Target, the protein component of ribonuclease P from a Pseudomonadota bacterium: MGAADVAATLKAGKPVRTPAGLVLYRRPNEVGYARLGLIIPKRLVRTAVARNRIRRLAREAFRLEQLRLGGVDCVVRMTRPLGDGELRLADFQALMRRAADA

Starting design, a 92-residue minibinder: SKDPKDMDFDELTMFARSKLVTGFKLLRKVRKDKKDKEAIRELKKVIRIVNRLIKVLAERVKREGLPERKAELEYLLNSGKEGLKEFEEAIQ

This is the structural model for those sequences.
Amino acid sequence: MGAADVAATLKAGKPVRTPAGLVLYRRPNEVGYARLGLIIPKRLVRTAVARNRIRRLAREAFRLEQLRLGGVDCVVRMTRPLGDGELRLADFQALMRRAADA
Amino acid sequence: SKDPKDMDFDELTMFARSKLVTGFKLLRKVRKDKKDKEAIRELKKVIRIVNRLIKVLAERVKREGLPERKAELEYLLNSGKEGLKEFEEAIQ
Repeated sequence: MGAADVAATLKAGKPVRTPAGLVLYRRPNEVGYARLGLIIPKRLVRTAVARNRIRRLAREAFRLEQLRLGGVDCVVRMTRPLGDGELRLADFQALMRRAADA
Repeated sequence: SKDPKDMDFDELTMFARSKLVTGFKLLRKVRKDKKDKEAIRELKKVIRIVNRLIKVLAERVKREGLPERKAELEYLLNSGKEGLKEFEEAIQ
């Protein structure tokens, strides 16, 4: 997804939330398959290593759930710090399955 | 139109993705309205197609020598198997 598509999805997209402090904004697209954008703010995840780990988990969950999501643009955004916990593959999969059911 | 066994890699993967996307869309409709007879009828058609796709994909995985192509075929095969289980459960 390009920056314009990310911005449009954040602006007009319908949000889906989980207790893990993740939000997924989704908006129907014209391409017919799911696309993913990620916003992992440096102020919430301080190291590049940690941000890259989160991106890999989100992309893997997206690969697994993409067909279930269908023809939508999805932007996943972190909204809160992780505290002492770590995000897992299952957290992203749960978010995406919840979005597919909405 | 074309039999999945006669499709090349790009045709087969595109066809499989399209049918699975359709199947999950219909699953959602059936789960929301168990009395939607047309959605159920269409999902049954997808079930038949996905059953055939699983057989074709499984055979292609065995013959595929390129690792990235094999991984895509395996992904579609596994997605098809999981989807089929959910599709069948929804219309019982």

The site centres on a helical stretch of the target from Arg63 to Arg68, with Arg97 nearby. The binder's first helix sets Arg17, Leu20, Val21 and Phe24 against target Leu67, while its third helix supplies Tyr75, Glu82 and Glu86. All the structures and binding effects that follow are computed, and none is measured. Each variant is compared with the baseline, the best design so far, which is initially the starting design.

## Variant 1: position 80

Gly80, in the binder's third helix, has no stable contact with the target. Should we worry that alanine in its place might wreck binding?

Prediction: No, binding seems to be left alone. Ala80 makes no lasting contact either. Alanine generally suits a helix better than glycine, but no benefit shows here, and the baseline stands.

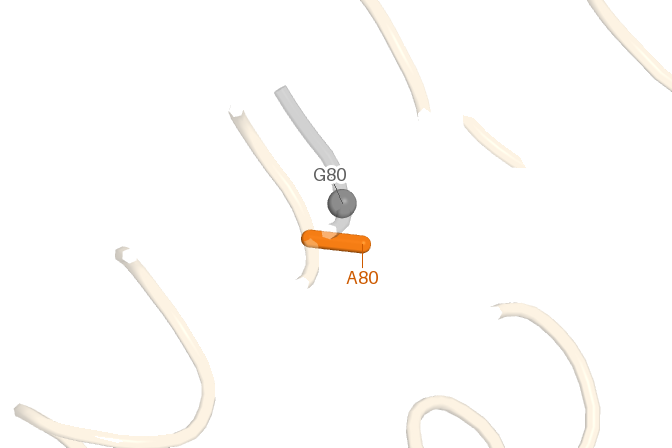
Alanine in place of binder Gly80, with the old residue gray and the new one orange; target residues, blue in these close-ups, are too distant to be drawn. These views use one predicted model apiece and draw its polar contacts as dashes; the description keeps to bonds found in a majority of the models.

## Variant 2: position 91

Ile91, near the end of the binder's third helix, also makes no sustained contact. Is valine in its place affinity-enhancing, affinity-reducing or affinity-neutral?

Prediction: Affinity-neutral. Val91 likewise stays clear of the target, so the missing carbon probably matters little. It is not kept.

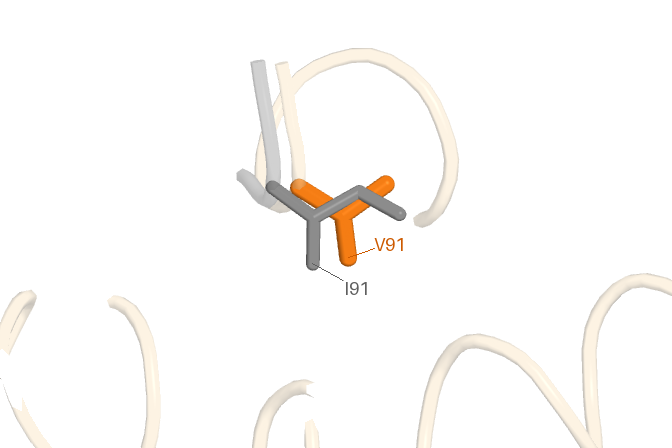
Valine in place of binder Ile91, with no target residue near enough to draw.

## Variant 3: positions 21 and 82

Binder Val21 rests against target Leu67, and binder Glu82 forms salt bridges with target Arg68 and Arg97. Would isoleucine in place of Val21, with tyrosine in place of Glu82, change binding?

Prediction: Yes, it weakens, and the complex can no longer be modelled reliably. Tyrosine cannot form salt bridges, and isoleucine adds bulk to a rigid, branched side chain. Either could be responsible, and both are dropped.

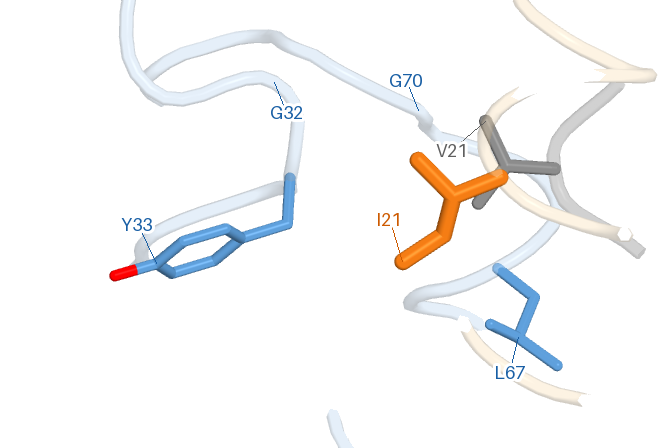
Isoleucine in place of binder Val21, with target Gly32, Tyr33, Leu67 and Gly70.

## Variant 4: position 28

Arg28, in the binder's first helix, only grazes target Ala100. What effect does isoleucine in place of Arg28 have on affinity?

Prediction: Affinity decreases, and the binder's placement becomes uncertain. So faint a contact hardly explains the loss. Perhaps a long, positive side chain suits the neighbourhood of target Asp101. Arg28 stays.

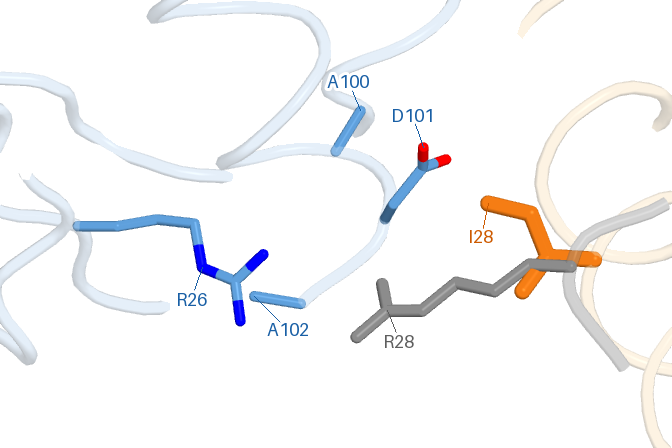
Isoleucine in place of binder Arg28, with target Arg26, Ala100, Asp101 and Ala102.

## Variant 5: position 24

Binder Phe24, in the first helix, lies against target Leu67 and Arg68. Does tryptophan in its place compromise recognition?

Prediction: No, recognition is essentially unaffected. Trp24 meets the same residues, while binder Glu82 now sits near the like charge of target Glu65. Either aromatic ring seems able to cover the leucine and the arginine's hydrocarbon stem. The baseline keeps Phe24.

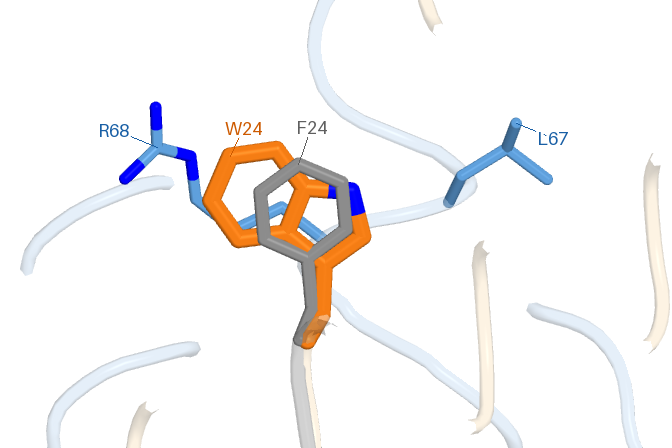
Tryptophan in place of binder Phe24, with target Leu67 and Arg68.

## Variant 6: position 3

Asp3 lies in a binder loop, with no persistent target contact. Is there reason to fear for binding with asparagine in its place?

Prediction: No, binding looks much the same. Asn3 does not engage the target either. Elsewhere, binder Arg31 gains a salt bridge with target Asp101, but this brings no net advantage, and the substitution is set aside.

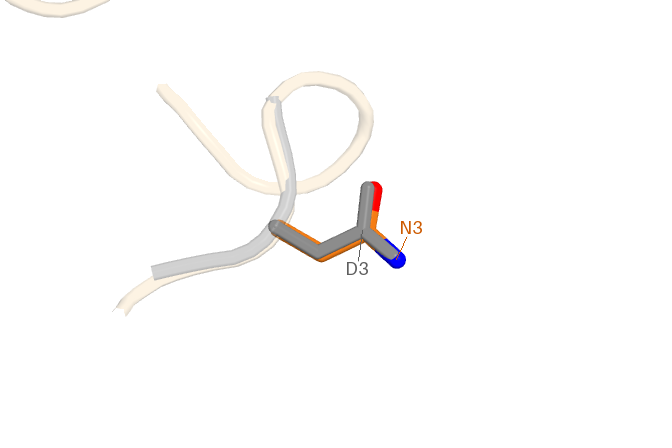
Asparagine in place of binder Asp3, with the old binder laid onto the new pose and no target residue close enough to show.

## Variant 7: positions 28 and 86

Binder Arg28 brushes target Ala100, and binder Glu86, in the third helix, forms a salt bridge with target Arg68. How should we classify lysine in place of Arg28 together with glutamine in place of Glu86?

Prediction: Affinity-reducing. No dependable bound arrangement emerges. Lysine keeps the positive charge but loses arginine's broad hydrogen-bonding tip, while glutamine removes the charge that pairs with Arg68. Their effects cannot be separated, and neither is kept.

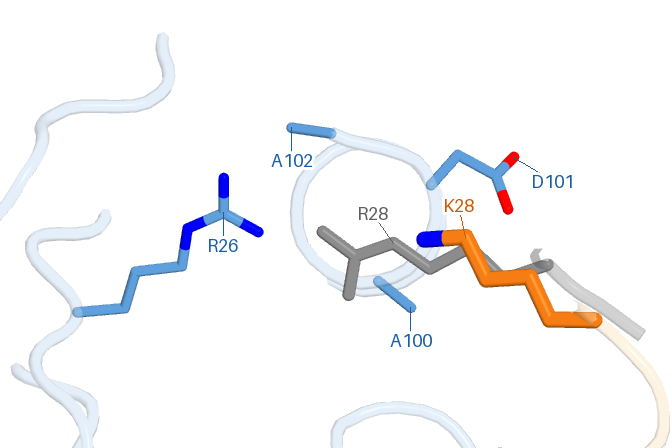
Lysine in place of binder Arg28, with target Arg26, Ala100, Asp101 and Ala102.

## Variant 8: position 28

Would leucine in place of binder Arg28, which lightly touches target Ala100, make the binder bind any differently from the baseline?

Prediction: Yes, more weakly, with no trustworthy model of the complex. Leucine is more comfortable in a helix than isoleucine, yet both lose ground. This suggests that the trouble lies in giving up arginine's reach or polar tip. Arg28 remains.

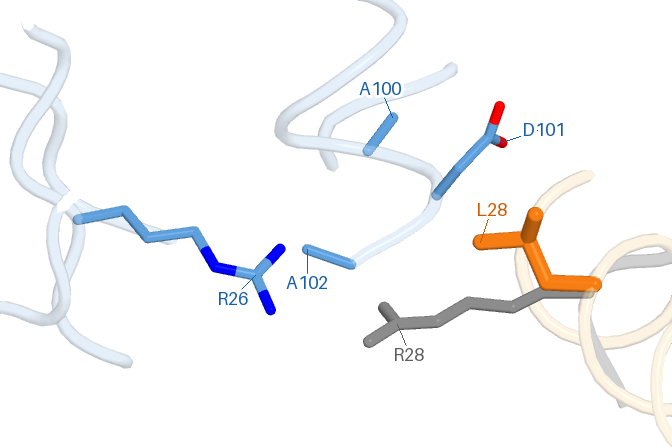
Leucine in place of binder Arg28, with the variant laid onto the earlier design's pose beside target Arg26, Ala100, Asp101 and Ala102.

## Variant 9: position 21

Binder Val21, in the first helix, contacts only Leu67 on the target. What does methionine in its place do to affinity?

Prediction: Affinity increases. Met21 keeps the Leu67 contact and also reaches target Tyr33 and Gly70. Its longer, flexible chain probably covers surface that valine cannot, and the gain comes even though binder Glu82 loses its salt bridge with target Arg68. This variant becomes the baseline.

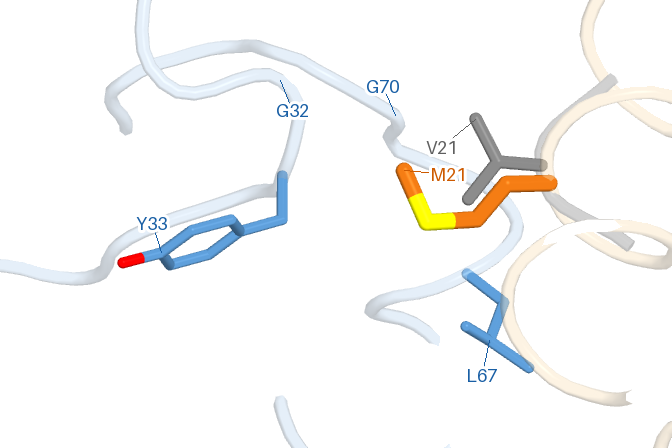
Methionine in place of binder Val21, with target Gly32, Tyr33, Leu67 and Gly70.

## Variant 10: position 86

Binder Glu86 pairs its negative charge with target Arg68. Does recognition suffer with valine in its place?

Prediction: Yes, severely, and the binder finds no convincing position on the target. With Glu82 no longer bridging to Arg68, valine probably strips that arginine of its remaining acidic partner. This also fits the earlier loss involving glutamine here. Glu86 is retained.

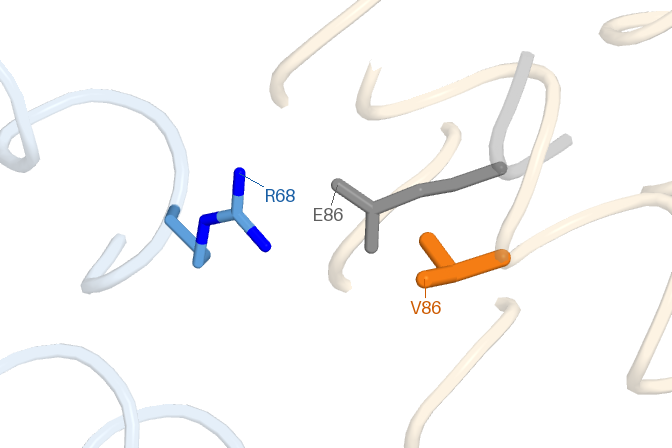
Valine in place of binder Glu86, with target Arg68.

## Variant 11: position 20

Binder Leu20, in the first helix, makes a hydrophobic contact with target Leu67. Should we worry about glutamate in its place?

Prediction: No, binding appears largely undisturbed. Glu20 still leans on Leu67, presumably using its hydrocarbon stem while its charge faces water. The position seems tolerant, but the baseline keeps Leu20.

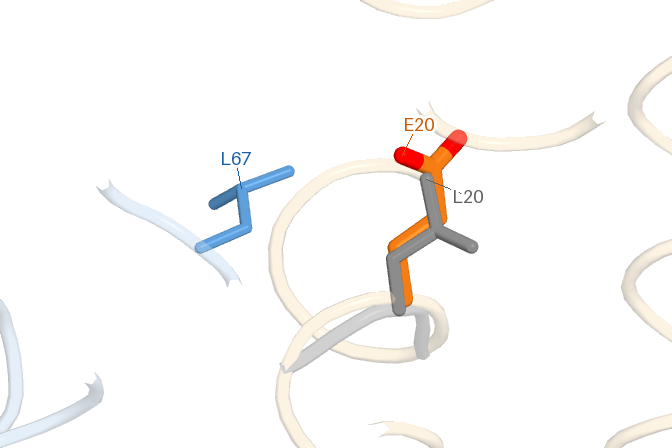
Glutamate in place of binder Leu20, with target Leu67.

## Variant 12: position 28

Binder Arg28 still just skims target Ala100. Does histidine in its place count as enhancing, reducing or neutral for affinity?

Prediction: Affinity-reducing. His28 makes only glancing contact with target Ala100, Asp101 and Ala102. Binder Glu82 regains its salt bridge with target Arg68, and binder Arg31 is no longer close to that arginine's like charge. These apparently helpful shifts leave the loss unexplained, though histidine is shorter than arginine and mostly uncharged. The baseline is unchanged.

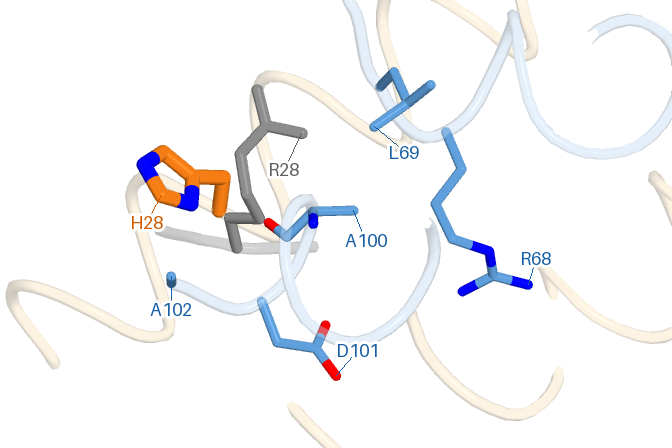
Histidine in place of binder Arg28, with target Arg68, Leu69, Ala100, Asp101 and Ala102.

## Variant 13: positions 21 and 76

Binder Met21 touches target Tyr33, Leu67 and Gly70, while binder Leu76, in the third helix, scarcely reaches Leu67. Would leucine in place of Met21, with tryptophan in place of Leu76, alter binding?

Prediction: Yes, it becomes much weaker, and the bound geometry is unresolved. Leucine may lack methionine's reach, or tryptophan may crowd the surface around Leu67. The pair cannot tell us which, and both are discarded.

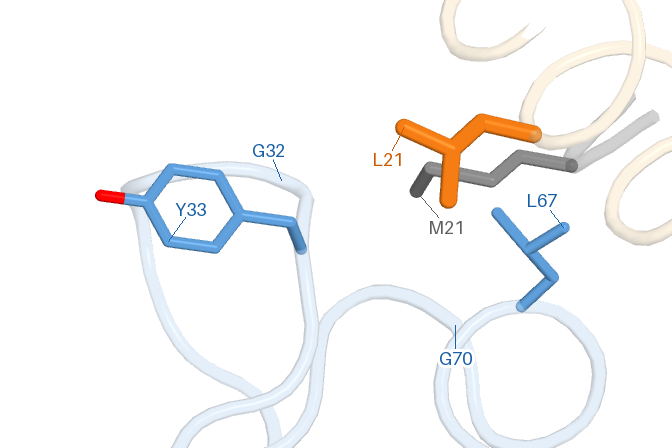
Leucine in place of binder Met21, with target Gly32, Tyr33, Leu67 and Gly70.

## Variant 14: positions 20 and 80

Binder Leu20 sits against target Leu67, and binder Gly80 has no regular target contact. How does affinity respond to isoleucine in place of Leu20 with alanine in place of Gly80?

Prediction: Affinity increases. Ile20 still meets Leu67 and Ala80 still makes no stable contact, so the contacts offer no explanation. Isoleucine may fit more snugly, or alanine may steady the third helix. Alanine alone was neutral on an earlier baseline, but isoleucine is untested alone, so the credit stays with the pair. Both enter the baseline.

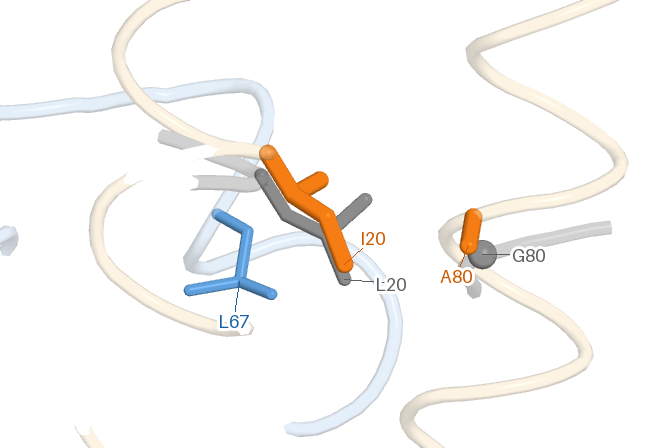
Isoleucine in place of binder Leu20 and alanine in place of Gly80, with target Leu67.

## Variant 15: positions 24 and 82

In this baseline, binder Phe24 lies along target Arg68, and binder Glu82 forms a salt bridge with target Arg97. Does isoleucine in place of Phe24, with aspartate in place of Glu82, compromise recognition?

Prediction: Yes, greatly, leaving no credible model of the bound state. Isoleucine lacks a flat ring to lay against Arg68, and aspartate keeps the charge but may fall short of Arg97. Either or both could explain the result, and neither is carried forward.

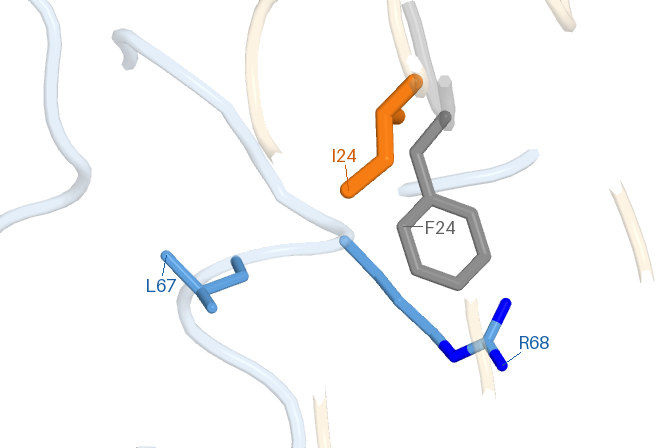
Isoleucine in place of binder Phe24, with target Leu67 and Arg68.

## Variant 16: position 75

Binder Tyr75, in the third helix, hydrogen-bonds to the backbone of target Arg63 and presses against Arg63, Leu64 and Leu67. Should we fear for binding with phenylalanine in its place?

Prediction: No, binding should improve. Phe75 gives up the hydrogen bond and settles against target Leu64, Gln66 and Leu67. Binder Arg17 gains a hydrogen bond to Gln66, although binder Glu82 comes near the like charge of target Glu65. Losing the hydroxyl may free the ring to sit better among the leucines. This is the new baseline.

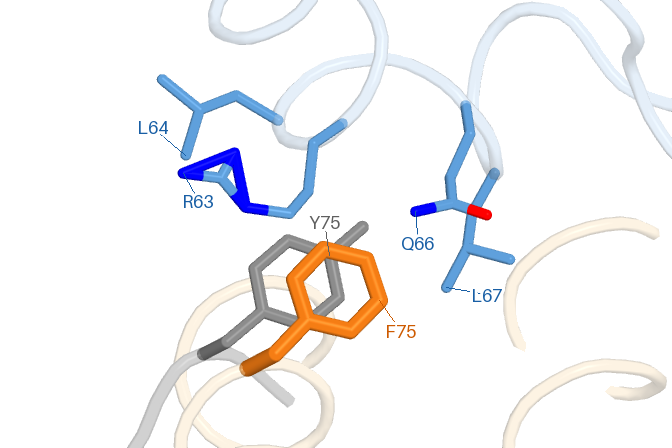
Phenylalanine in place of binder Tyr75, with target Arg63, Leu64, Gln66 and Leu67.

## Variant 17: position 24

Binder Phe24 now covers both Leu67 and Arg68 of the target. Is glutamine in its place enhancing, reducing or neutral for affinity?

Prediction: Strongly affinity-reducing, with no reliable placement of the binder. A polar amide probably cannot replace the ring's broad nonpolar face. An aromatic preference would also fit the tolerance of tryptophan and the loss involving isoleucine. Phe24 stays.

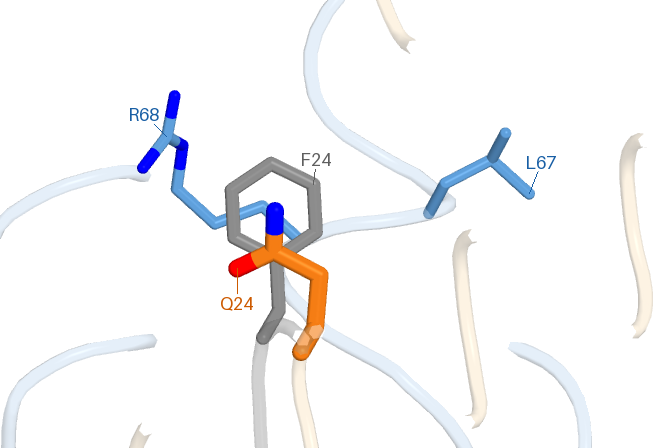
Glutamine in place of binder Phe24, with target Leu67 and Arg68.

## What the target wants

The best design is variant 16, which carries Ile20, Met21, Phe75 and Ala80. It is predicted to bind far better than the starting design, through a confidently modelled interface.

Final design: SKDPKDMDFDELTMFARSKIMTGFKLLRKVRKDKKDKEAIRELKKVIRIVNRLIKVLAERVKREGLPERKAELEFLLNSAKEGLKEFEEAIQ

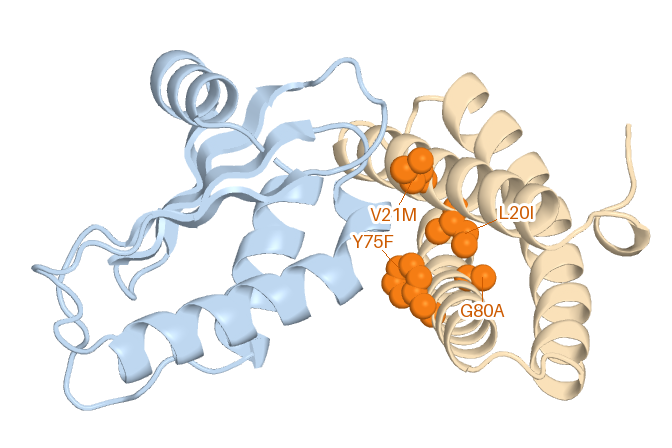
The whole final complex, with the target pale blue, the binder pale orange and the side chains that differ from the start as orange spheres.

The predictions favor a largely nonpolar cluster around target Leu67, built from binder positions 17, 20, 21, 24 and 75. They favor long, flexible methionine at 21, reaching target Gly70, an aromatic ring at 24, and phenylalanine over tyrosine at 75. Position 20 is more forgiving, with isoleucine favored in combination with Ala80.

Around this cluster, they favor keeping the binder's charged residues. Glu86 pairs with target Arg68 and Glu82 with target Arg97, although Glu82 is only ever replaced alongside another substitution. Arginine fares best at 28, despite lying near target Arg26. In the final model, both it and binder Lys32 hydrogen-bond to the backbone of target Ala102, while binder Arg31 pairs with target Asp101.

The predictions argue against glutamine at 24, against removing the charge at 86, and against hydrophobic residues or histidine at 28. The conservative substitutions at 3 and 91, away from the interface, offer no computed gain.